# Designing a minibinder against a bacterial DUF2007 protein

A tryptophan in a loop is the landmark of this site on a bacterial DUF2007 domain-containing protein. The binder is an 81-residue helical miniprotein.

Target sequence: MKKVYSSPNFSLAALFKGILEENGIACIMKNEHIANLGGEVPTNECWPEVWVLNDEDFDKAVEIISKQKQDRFLPSWNCPKCGENIEGQFTECWNCGYERKL

Starting binder: HSSSEEIRRLIRRFIRQLIEAIKNGDYEKIVEIMREMRRVLNKDEWKEAKKMLREKLKERGIDREAIKELLQMMQYFERLL

Here is the predicted structure of the unmutated complex.
Amino acid sequence: MKKVYSSPNFSLAALFKGILEENGIACIMKNEHIANLGGEVPTNECWPEVWVLNDEDFDKAVEIISKQKQDRFLPSWNCPKCGENIEGQFTECWNCGYERKL
Amino acid sequence: HSSSEEIRRLIRRFIRQLIEAIKNGDYEKIVEIMREMRRVLNKDEWKEAKKMLREKLKERGIDREAIKELLQMMQYFERLL
């Protein structure tokens, strides 16, 4: 197995896992532990990770992920209701539920 | 469109299960519960579940970054399907 993605955001890790699976790449998620979050986000050593099960899929998986990052180069936005900064791929503020109208 | 009282009771049950799994650090259980919720809730009910979970997590004093992660995981389930 080889690691192809890591993020402090479970939603992003889950997103890329789903994209790889849509492309026929068997993968798993590791370090998805939330319990040490009795007040803290894990360090990058404990971030959620996406791993390809077959080493042969590594180069393809990295290429797919790189293309998605480019295709999803959307500017972040500030929620006008609560002020939270939201990554561009999300259309809803996680903090207050505001949905932007794009 | 608001959910029925039966659906709200179901959502509350899912939220209790999620809170317990969060306290146990059981990521596999969290994903399992969210998959089950997605199978039985329609789009409007899912939106209400997000709202109720957000409120409950804040009431429990769950860490802000953990709240972010869980609610964005729910948004992931919406976007990939």
């Amino acid at each position: 197995m080889k690691k192809v993605y890591s993020s402090p955001n479970f939603s992003l890790a889950a997103l890329f896992k789903g994209i790889l699976e849509e492309n026929g790449i068997a993968c798993i998620m590791k370090n998805e532990h939330i319990a040490n979050l009795g007040g803290e986000v894990p360090t990058n050593e404990c971030w959620p990770e996406v791993w390809v099960l077959n080493d042969e899929d590594f180069d393809k998986a990295v290429e797919i992920i790189s293309k998605q990052k480019q295709d999803r180069f959307l500017p972040s936005w500030n929620c006008p209701k609560c002020g939270e900064n939201i990554e561009g791929q999300f259309t809803e503020c996680w903090n207050c539920g505001y949905e932007r109208k794009l | 469109h608001s959910s029925s009282e039966e659906i709200r009771r179901l959502i509350r049950r899912f939220i209790r299960q999620l809170i317990e799994a969060i306290k146990n650090g059981d990521y596999e259980k969290i994903v399992e519960i969210m998959r089950e919720m997605r199978r039985v809730l329609n789009k409007d009910e899912w939106k209400e579940a997000k709202k109720m979970l957000r409120e409950k997590l804040k009431e429990r004093g769950i860490d802000r970054e953990a709240i972010k992660e869980l609610l964005q995981m729910m948004q992931y389930f919406e976007r990939l399907l």

At the start, the binder's fourth helix gathers around that tryptophan, Trp94, while its third forms salt bridges with target glutamates. All structures and binding effects here are computed, and none is measured. Each step edits the parent sequence, meaning the best design so far, and is compared with it.

## Y76R

Q: Binder Tyr76, in helix 4, rests against target Leu15. What happens with arginine there?

A: Predicted affinity increases, and Y76R enters the parent sequence. The arginine keeps Leu15 and also reaches the target's Leu12 and Phe90, probably because its long, flexible stem can lie along nonpolar surfaces.

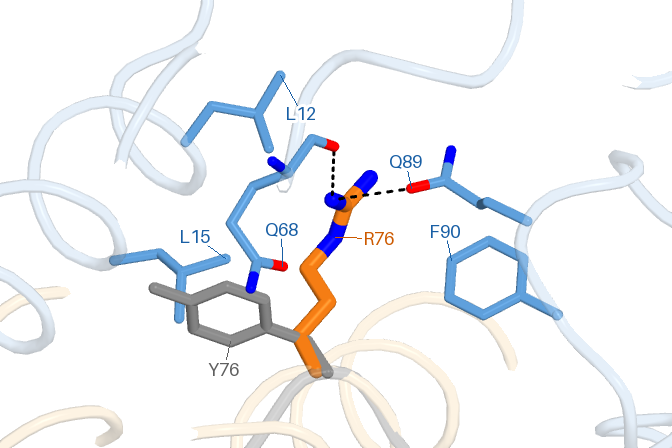
Y76R near target Leu12, Leu15 and Phe90, with the old binder overlaid on the new pose (old side chain gray, new orange, target residues blue). Here and below, any dashes link polar atoms that lie close in one sampled model; the text goes by what most predictions agree on, which may be fewer bonds.

## R54N and Q72Y

Q: Binder Arg54, in helix 3, pairs with target Glu92, hydrogen-bonds to the Trp94 backbone and touches Cys96. Binder Gln72, in helix 4, meets target Phe90 and Trp94. How do asparagine and tyrosine compare?

A: Predicted affinity decreases sharply, and the binder can no longer be placed reliably. Lost charge at 54 or added bulk at 72 could be responsible.

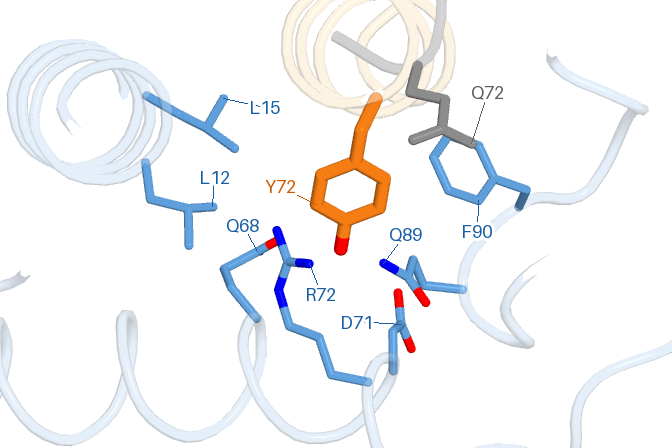
Q72Y with target Arg72, Gln89 and Phe90.

## L80E

Q: Near the end of helix 4, binder Leu80 touches target Ile19. What does glutamate do here?

A: It decreases predicted affinity. The glutamate finds no lasting partner, likely because a carboxylate is a poor match for isoleucine's hydrocarbon surface.

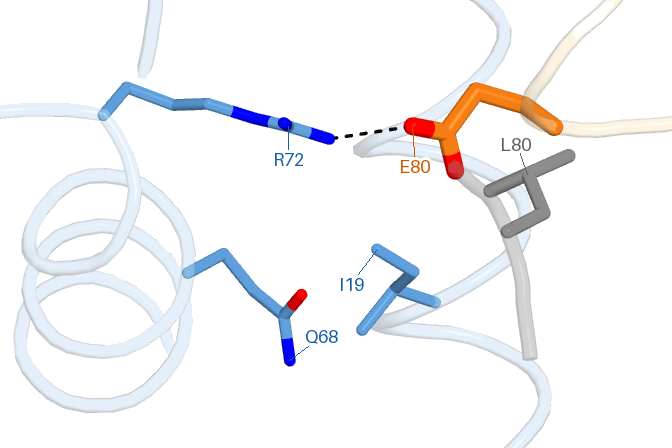
L80E with target Ile19, Gln68 and Arg72.

## Q72S and R76G

Q: Binder Gln72 contacts target Phe90 and Trp94, and binder Arg76 covers target Leu12, Leu15 and Phe90. What if both shrink?

A: Predicted affinity decreases. Ser72 keeps Phe90 and hydrogen-bonds to target Arg72, while the Gly76 backbone bonds to target Gln68. These bonds apparently cannot repay the lost packing, and glycine may also loosen the helix.

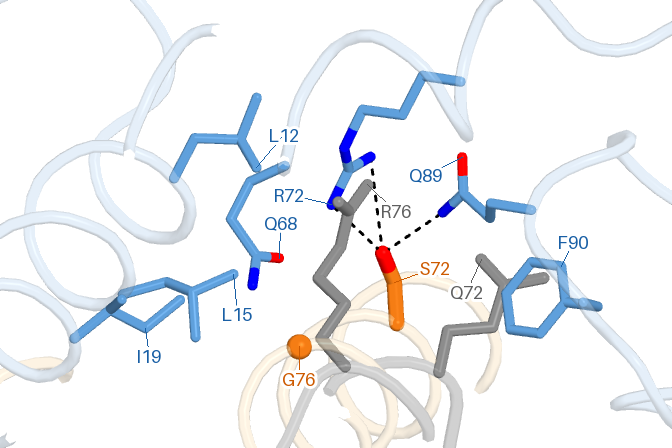
R76G and Q72S with target Leu15, Gln68, Arg72 and Phe90.

## Y27N and L80M

Q: Binder Tyr27, in helix 2, lies against target Phe10 and Ser11, and binder Leu80 against target Ile19. What follows from asparagine and methionine?

A: The pair decreases predicted affinity. Met80 keeps Ile19 and adds target Leu15, whereas Asn27 retains only Phe10. The missing ring is a plausible cause, though neither edit is tested alone.

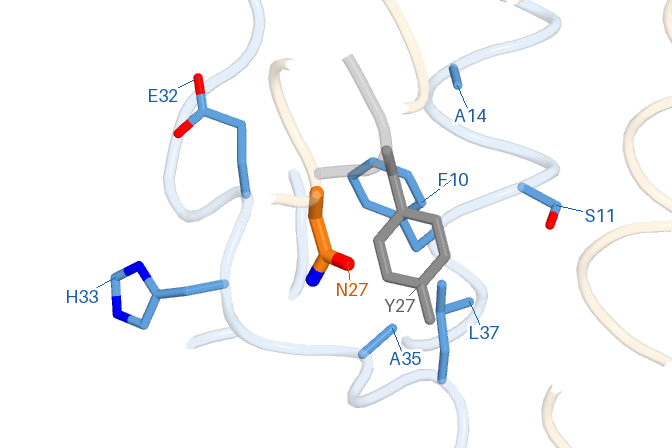
Y27N with target Phe10, Ser11 and Ala14.

## V31Y and F77K

Q: Binder Val31, in helix 2, touches target Ala14, and binder Phe77, in helix 4, touches target Leu15. How do tyrosine and lysine fare?

A: There is a large decrease in predicted affinity. Tyr31 still meets Ala14, but Lys77 settles on nothing. A charge may be unwelcome beside Leu15, although crowding by the tyrosine could contribute.

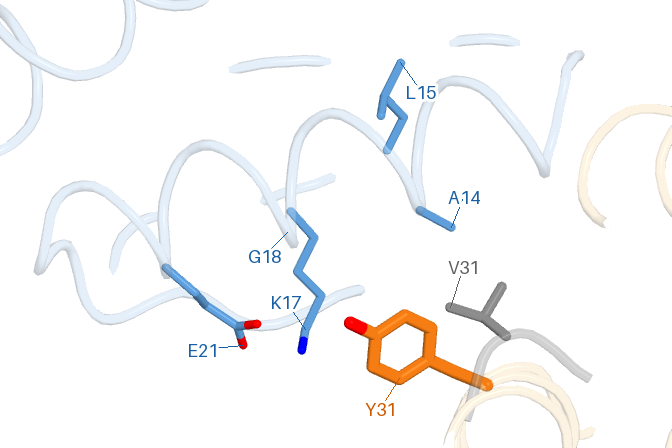
V31Y with target Ala14, Leu15 and Gly18.

## R54V and R76K

Q: Binder Arg54 engages target Glu92, Trp94 and Cys96, while binder Arg76 spans target Leu12, Leu15 and Phe90. What happens when valine and lysine replace them?

A: Predicted affinity decreases. Val54 only grazes target Trp94 and Asn95, and Lys76 loses Leu12. The broken salt bridge at 54 seems the greater loss, but the effects are not separated.

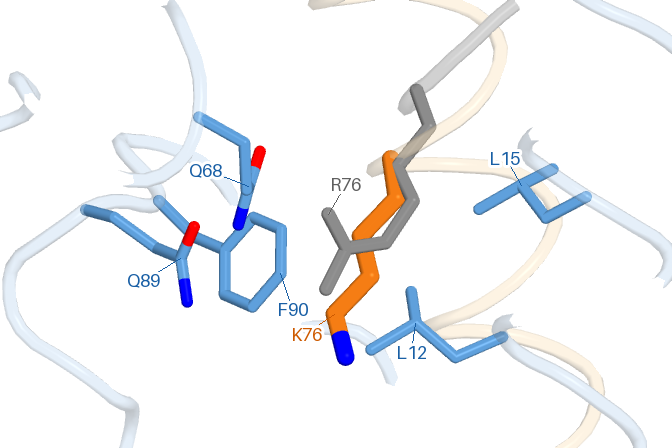
R76K with target Leu12, Leu15 and Phe90.

## Y27F and Q75N

Q: Binder Tyr27 meets target Phe10 and Ser11. Binder Gln75, in helix 4, touches target Phe90 and Glu92, hydrogen-bonding to the latter's backbone. What comes of trimming both?

A: Together the edits decrease predicted affinity. Phe27 preserves the tyrosine's contacts, but Asn75 keeps only Phe90. Being one carbon shorter, it may be unable to reach the target backbone.

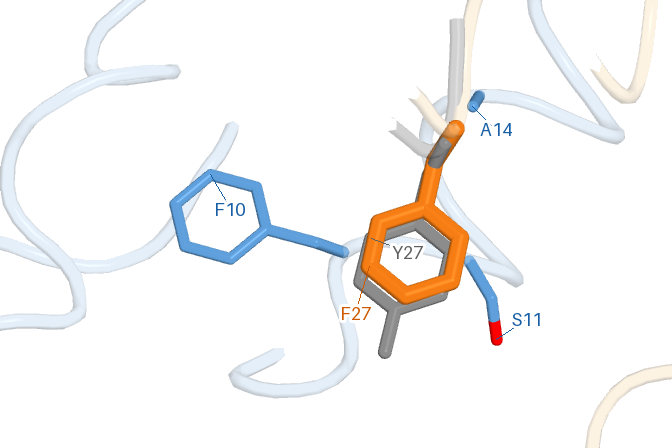
Y27F with target Phe10, Ser11 and Ala14.

## E28F and Q72E

Q: Binder Glu28, in helix 2, touches target Met29, and binder Gln72 lies against target Phe90 and Trp94. What if one position loses a negative charge and the other gains one?

A: Predicted affinity increases greatly, and both edits join the parent sequence. Phe28 spreads over the target's Ala14, Met29 and Glu32. Glu72 forms a salt bridge with target Arg72, hydrogen-bonds to Gln89 and keeps Phe90. Either could help, since an acid leaves the neighborhood of Glu32 and another arrives beside an arginine.

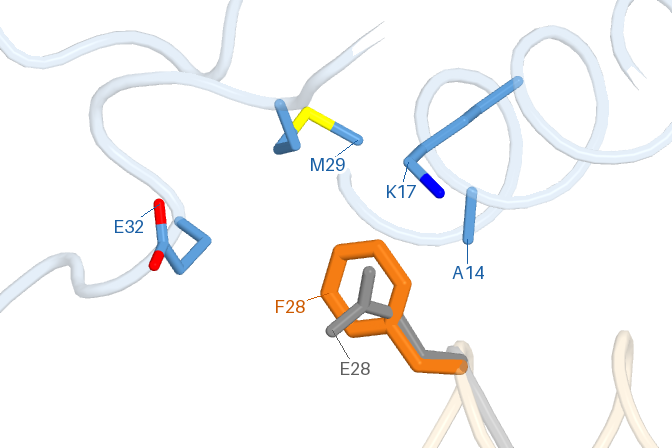
E28F with target Ala14, Met29 and Glu32.

## K50M

Q: Binder Lys50, in helix 3, forms a salt bridge with target Glu92. How does methionine, similar in length but uncharged, compare?

A: Predicted affinity decreases. Met50 merely brushes Glu92, suggesting that this carboxylate wants a polar partner.

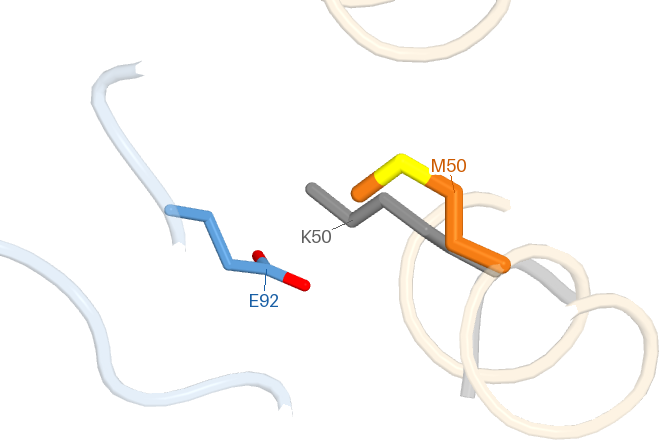
K50M with target Glu92.

## K51R and F77M

Q: Binder Lys51, in helix 3, has no regular partner, while binder Phe77 now nestles among target Leu15, Gly18, Ile19 and Glu22. What do arginine and methionine bring?

A: They bring a steep decrease in predicted affinity. Arg51 is also unengaged, and Met77 only skims Leu15. Glycine leaves room on a helix surface, which a broad ring probably fills better than a thin chain.

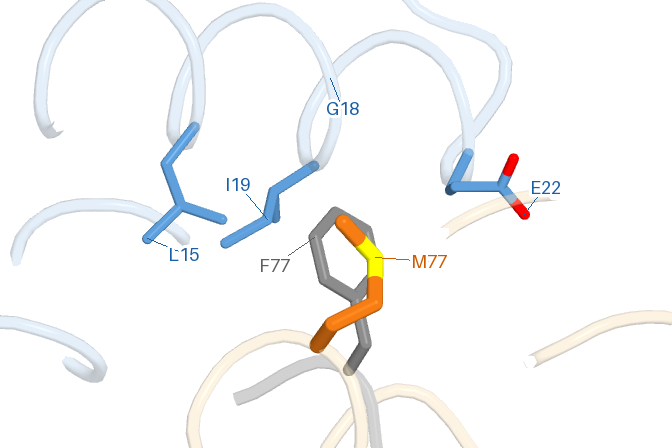
F77M with target Leu15, Gly18, Ile19 and Glu22.

## F28M and K50N

Q: Binder Phe28 covers target Ala14, Met29 and Glu32, and binder Lys50 pairs with target Glu92. What is the effect of methionine and asparagine?

A: Predicted affinity is essentially unchanged, and the parent sequence stays. Met28 touches the target's Ala14, Lys17 and Met29, while Asn50 hydrogen-bonds to Glu92. Each seems to preserve its position's role, though opposing effects could cancel.

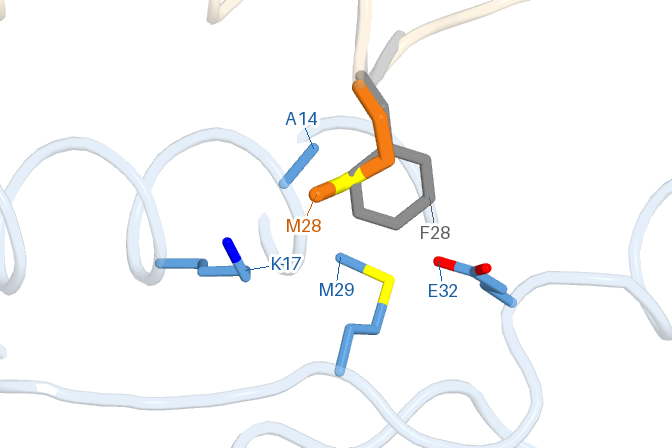
F28M with target Ala14, Lys17 and Met29.

## I67M and F77M

Q: In helix 4, binder Ile67 just reaches target Trp94, and binder Phe77 fills the patch around target Gly18. What if both become methionine?

A: Predicted affinity decreases heavily. Met67 makes fuller contact with Trp94, but Met77 again keeps only a faint hold on target Leu15, which likely outweighs any gain.

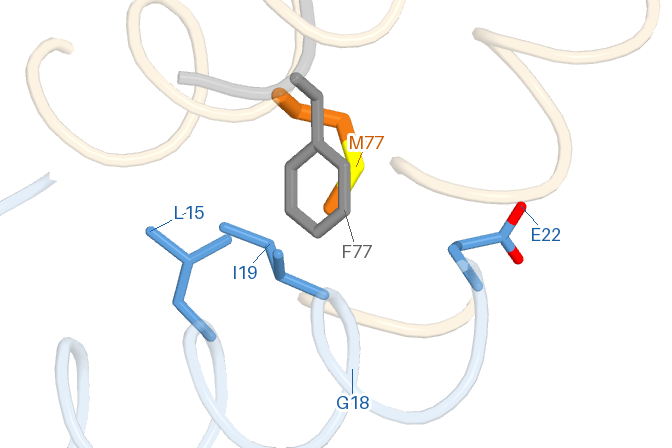
F77M with target Leu15, Gly18, Ile19 and Glu22.

## R79K

Q: Binder Arg79, in helix 4, forms a salt bridge with target Asp71. What changes with lysine?

A: Predicted affinity holds about level, and the edit is not kept. Lys79 only lightly touches the target's Asp71 and Thr91, so the arginine's bridge probably contributes little.

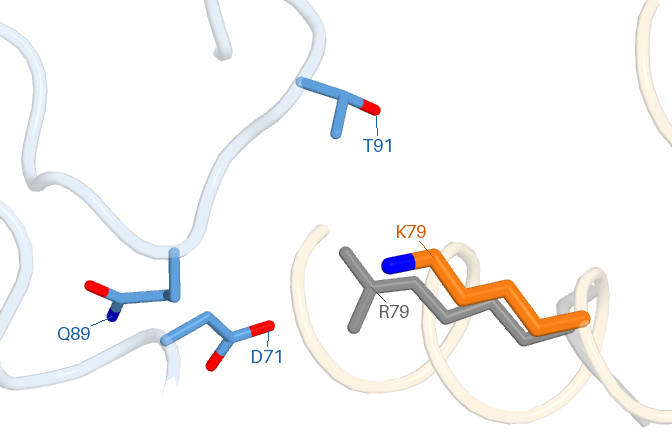
R79K with target Asp71, Gln89 and Thr91.

## F77M and R79K

Q: Binder Phe77 contacts target Leu15, Gly18, Ile19 and Glu22, and binder Arg79 pairs with target Asp71. How do these edits behave together?

A: The decrease in predicted affinity is large. Met77 hardly reaches Leu15, and Lys79 has no stable partner. Since R79K alone makes little difference, losing the phenylalanine is the likely cause.

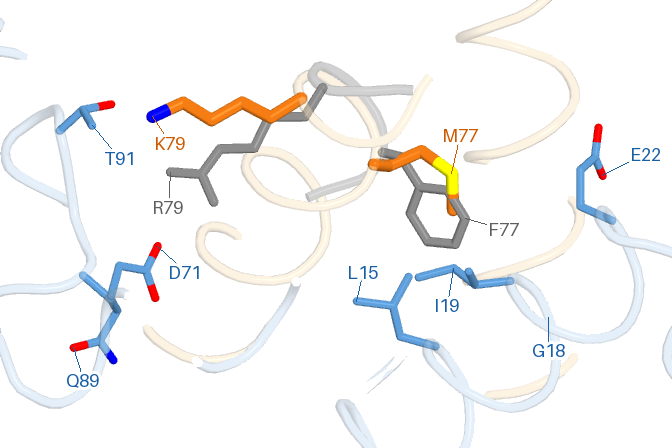
F77M and R79K with target Leu15, Gly18, Ile19 and Asp71.

## R38L and R79K

Q: Binder Arg38, in helix 2, forms a salt bridge with target Glu22, as binder Arg79 does with target Asp71. What do leucine and lysine do?

A: Predicted affinity increases, and both edits are kept. Leu38 leans against Glu22, binder Arg39 takes up the salt bridge, and Lys79 pairs with Asp71. With R79K neutral alone, R38L probably supplies the gain, adding packing while a neighbor covers the charge.

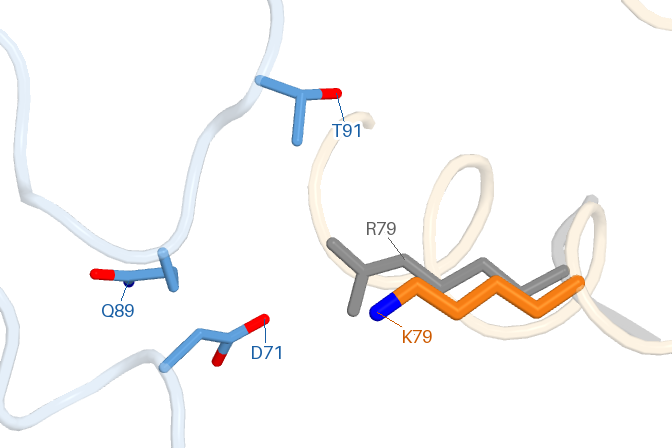
R79K with target Asp71, Gln89 and Thr91.

## What this target wants

The best design carries E28F, R38L, Q72E, Y76R and R79K. Its predicted affinity is far above the starting binder's, and its interface is modelled with confidence.

Final binder: HSSSEEIRRLIRRFIRQLIEAIKNGDYFKIVEIMREMLRVLNKDEWKEAKKMLREKLKERGIDREAIKELLEMMQRFEKLL

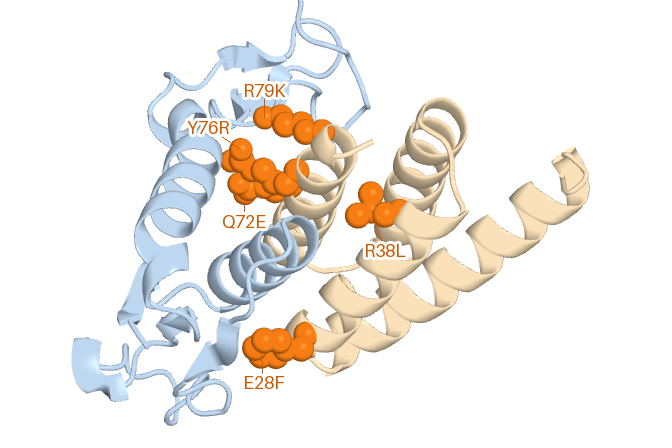
The final complex, with the target pale blue, the binder pale orange and side chains that differ from the start as orange spheres.

On the target's helical face, the predictions favor nonpolar cover. The clearest case is binder Phe77 over target Leu15, Gly18 and Ile19. They also favor a ring at binder position 27, phenylalanine or perhaps methionine at 28, and leucine at 38 and 80.

Elsewhere, they favor long polar side chains. Binder Lys50 and Arg54 pair with target Glu92, binder Glu72 with target Arg72, and binder Arg35 and Arg39 with target Glu22. Binder Gln75 reaches the target's loop backbone, and binder Arg76 ends up touching target Leu15 while pairing with Asp71. Binder Arg64, Lys68 and Leu71 surround target Trp94, though no step tests them. Position 79 accepts either arginine or lysine.

The predictions argue against replacing the ring at 77, putting an acid at 80, or leaving position 50 nonpolar. With less certainty, because those edits come in pairs, they also discourage shortening the side chains at 54, 75 and 76.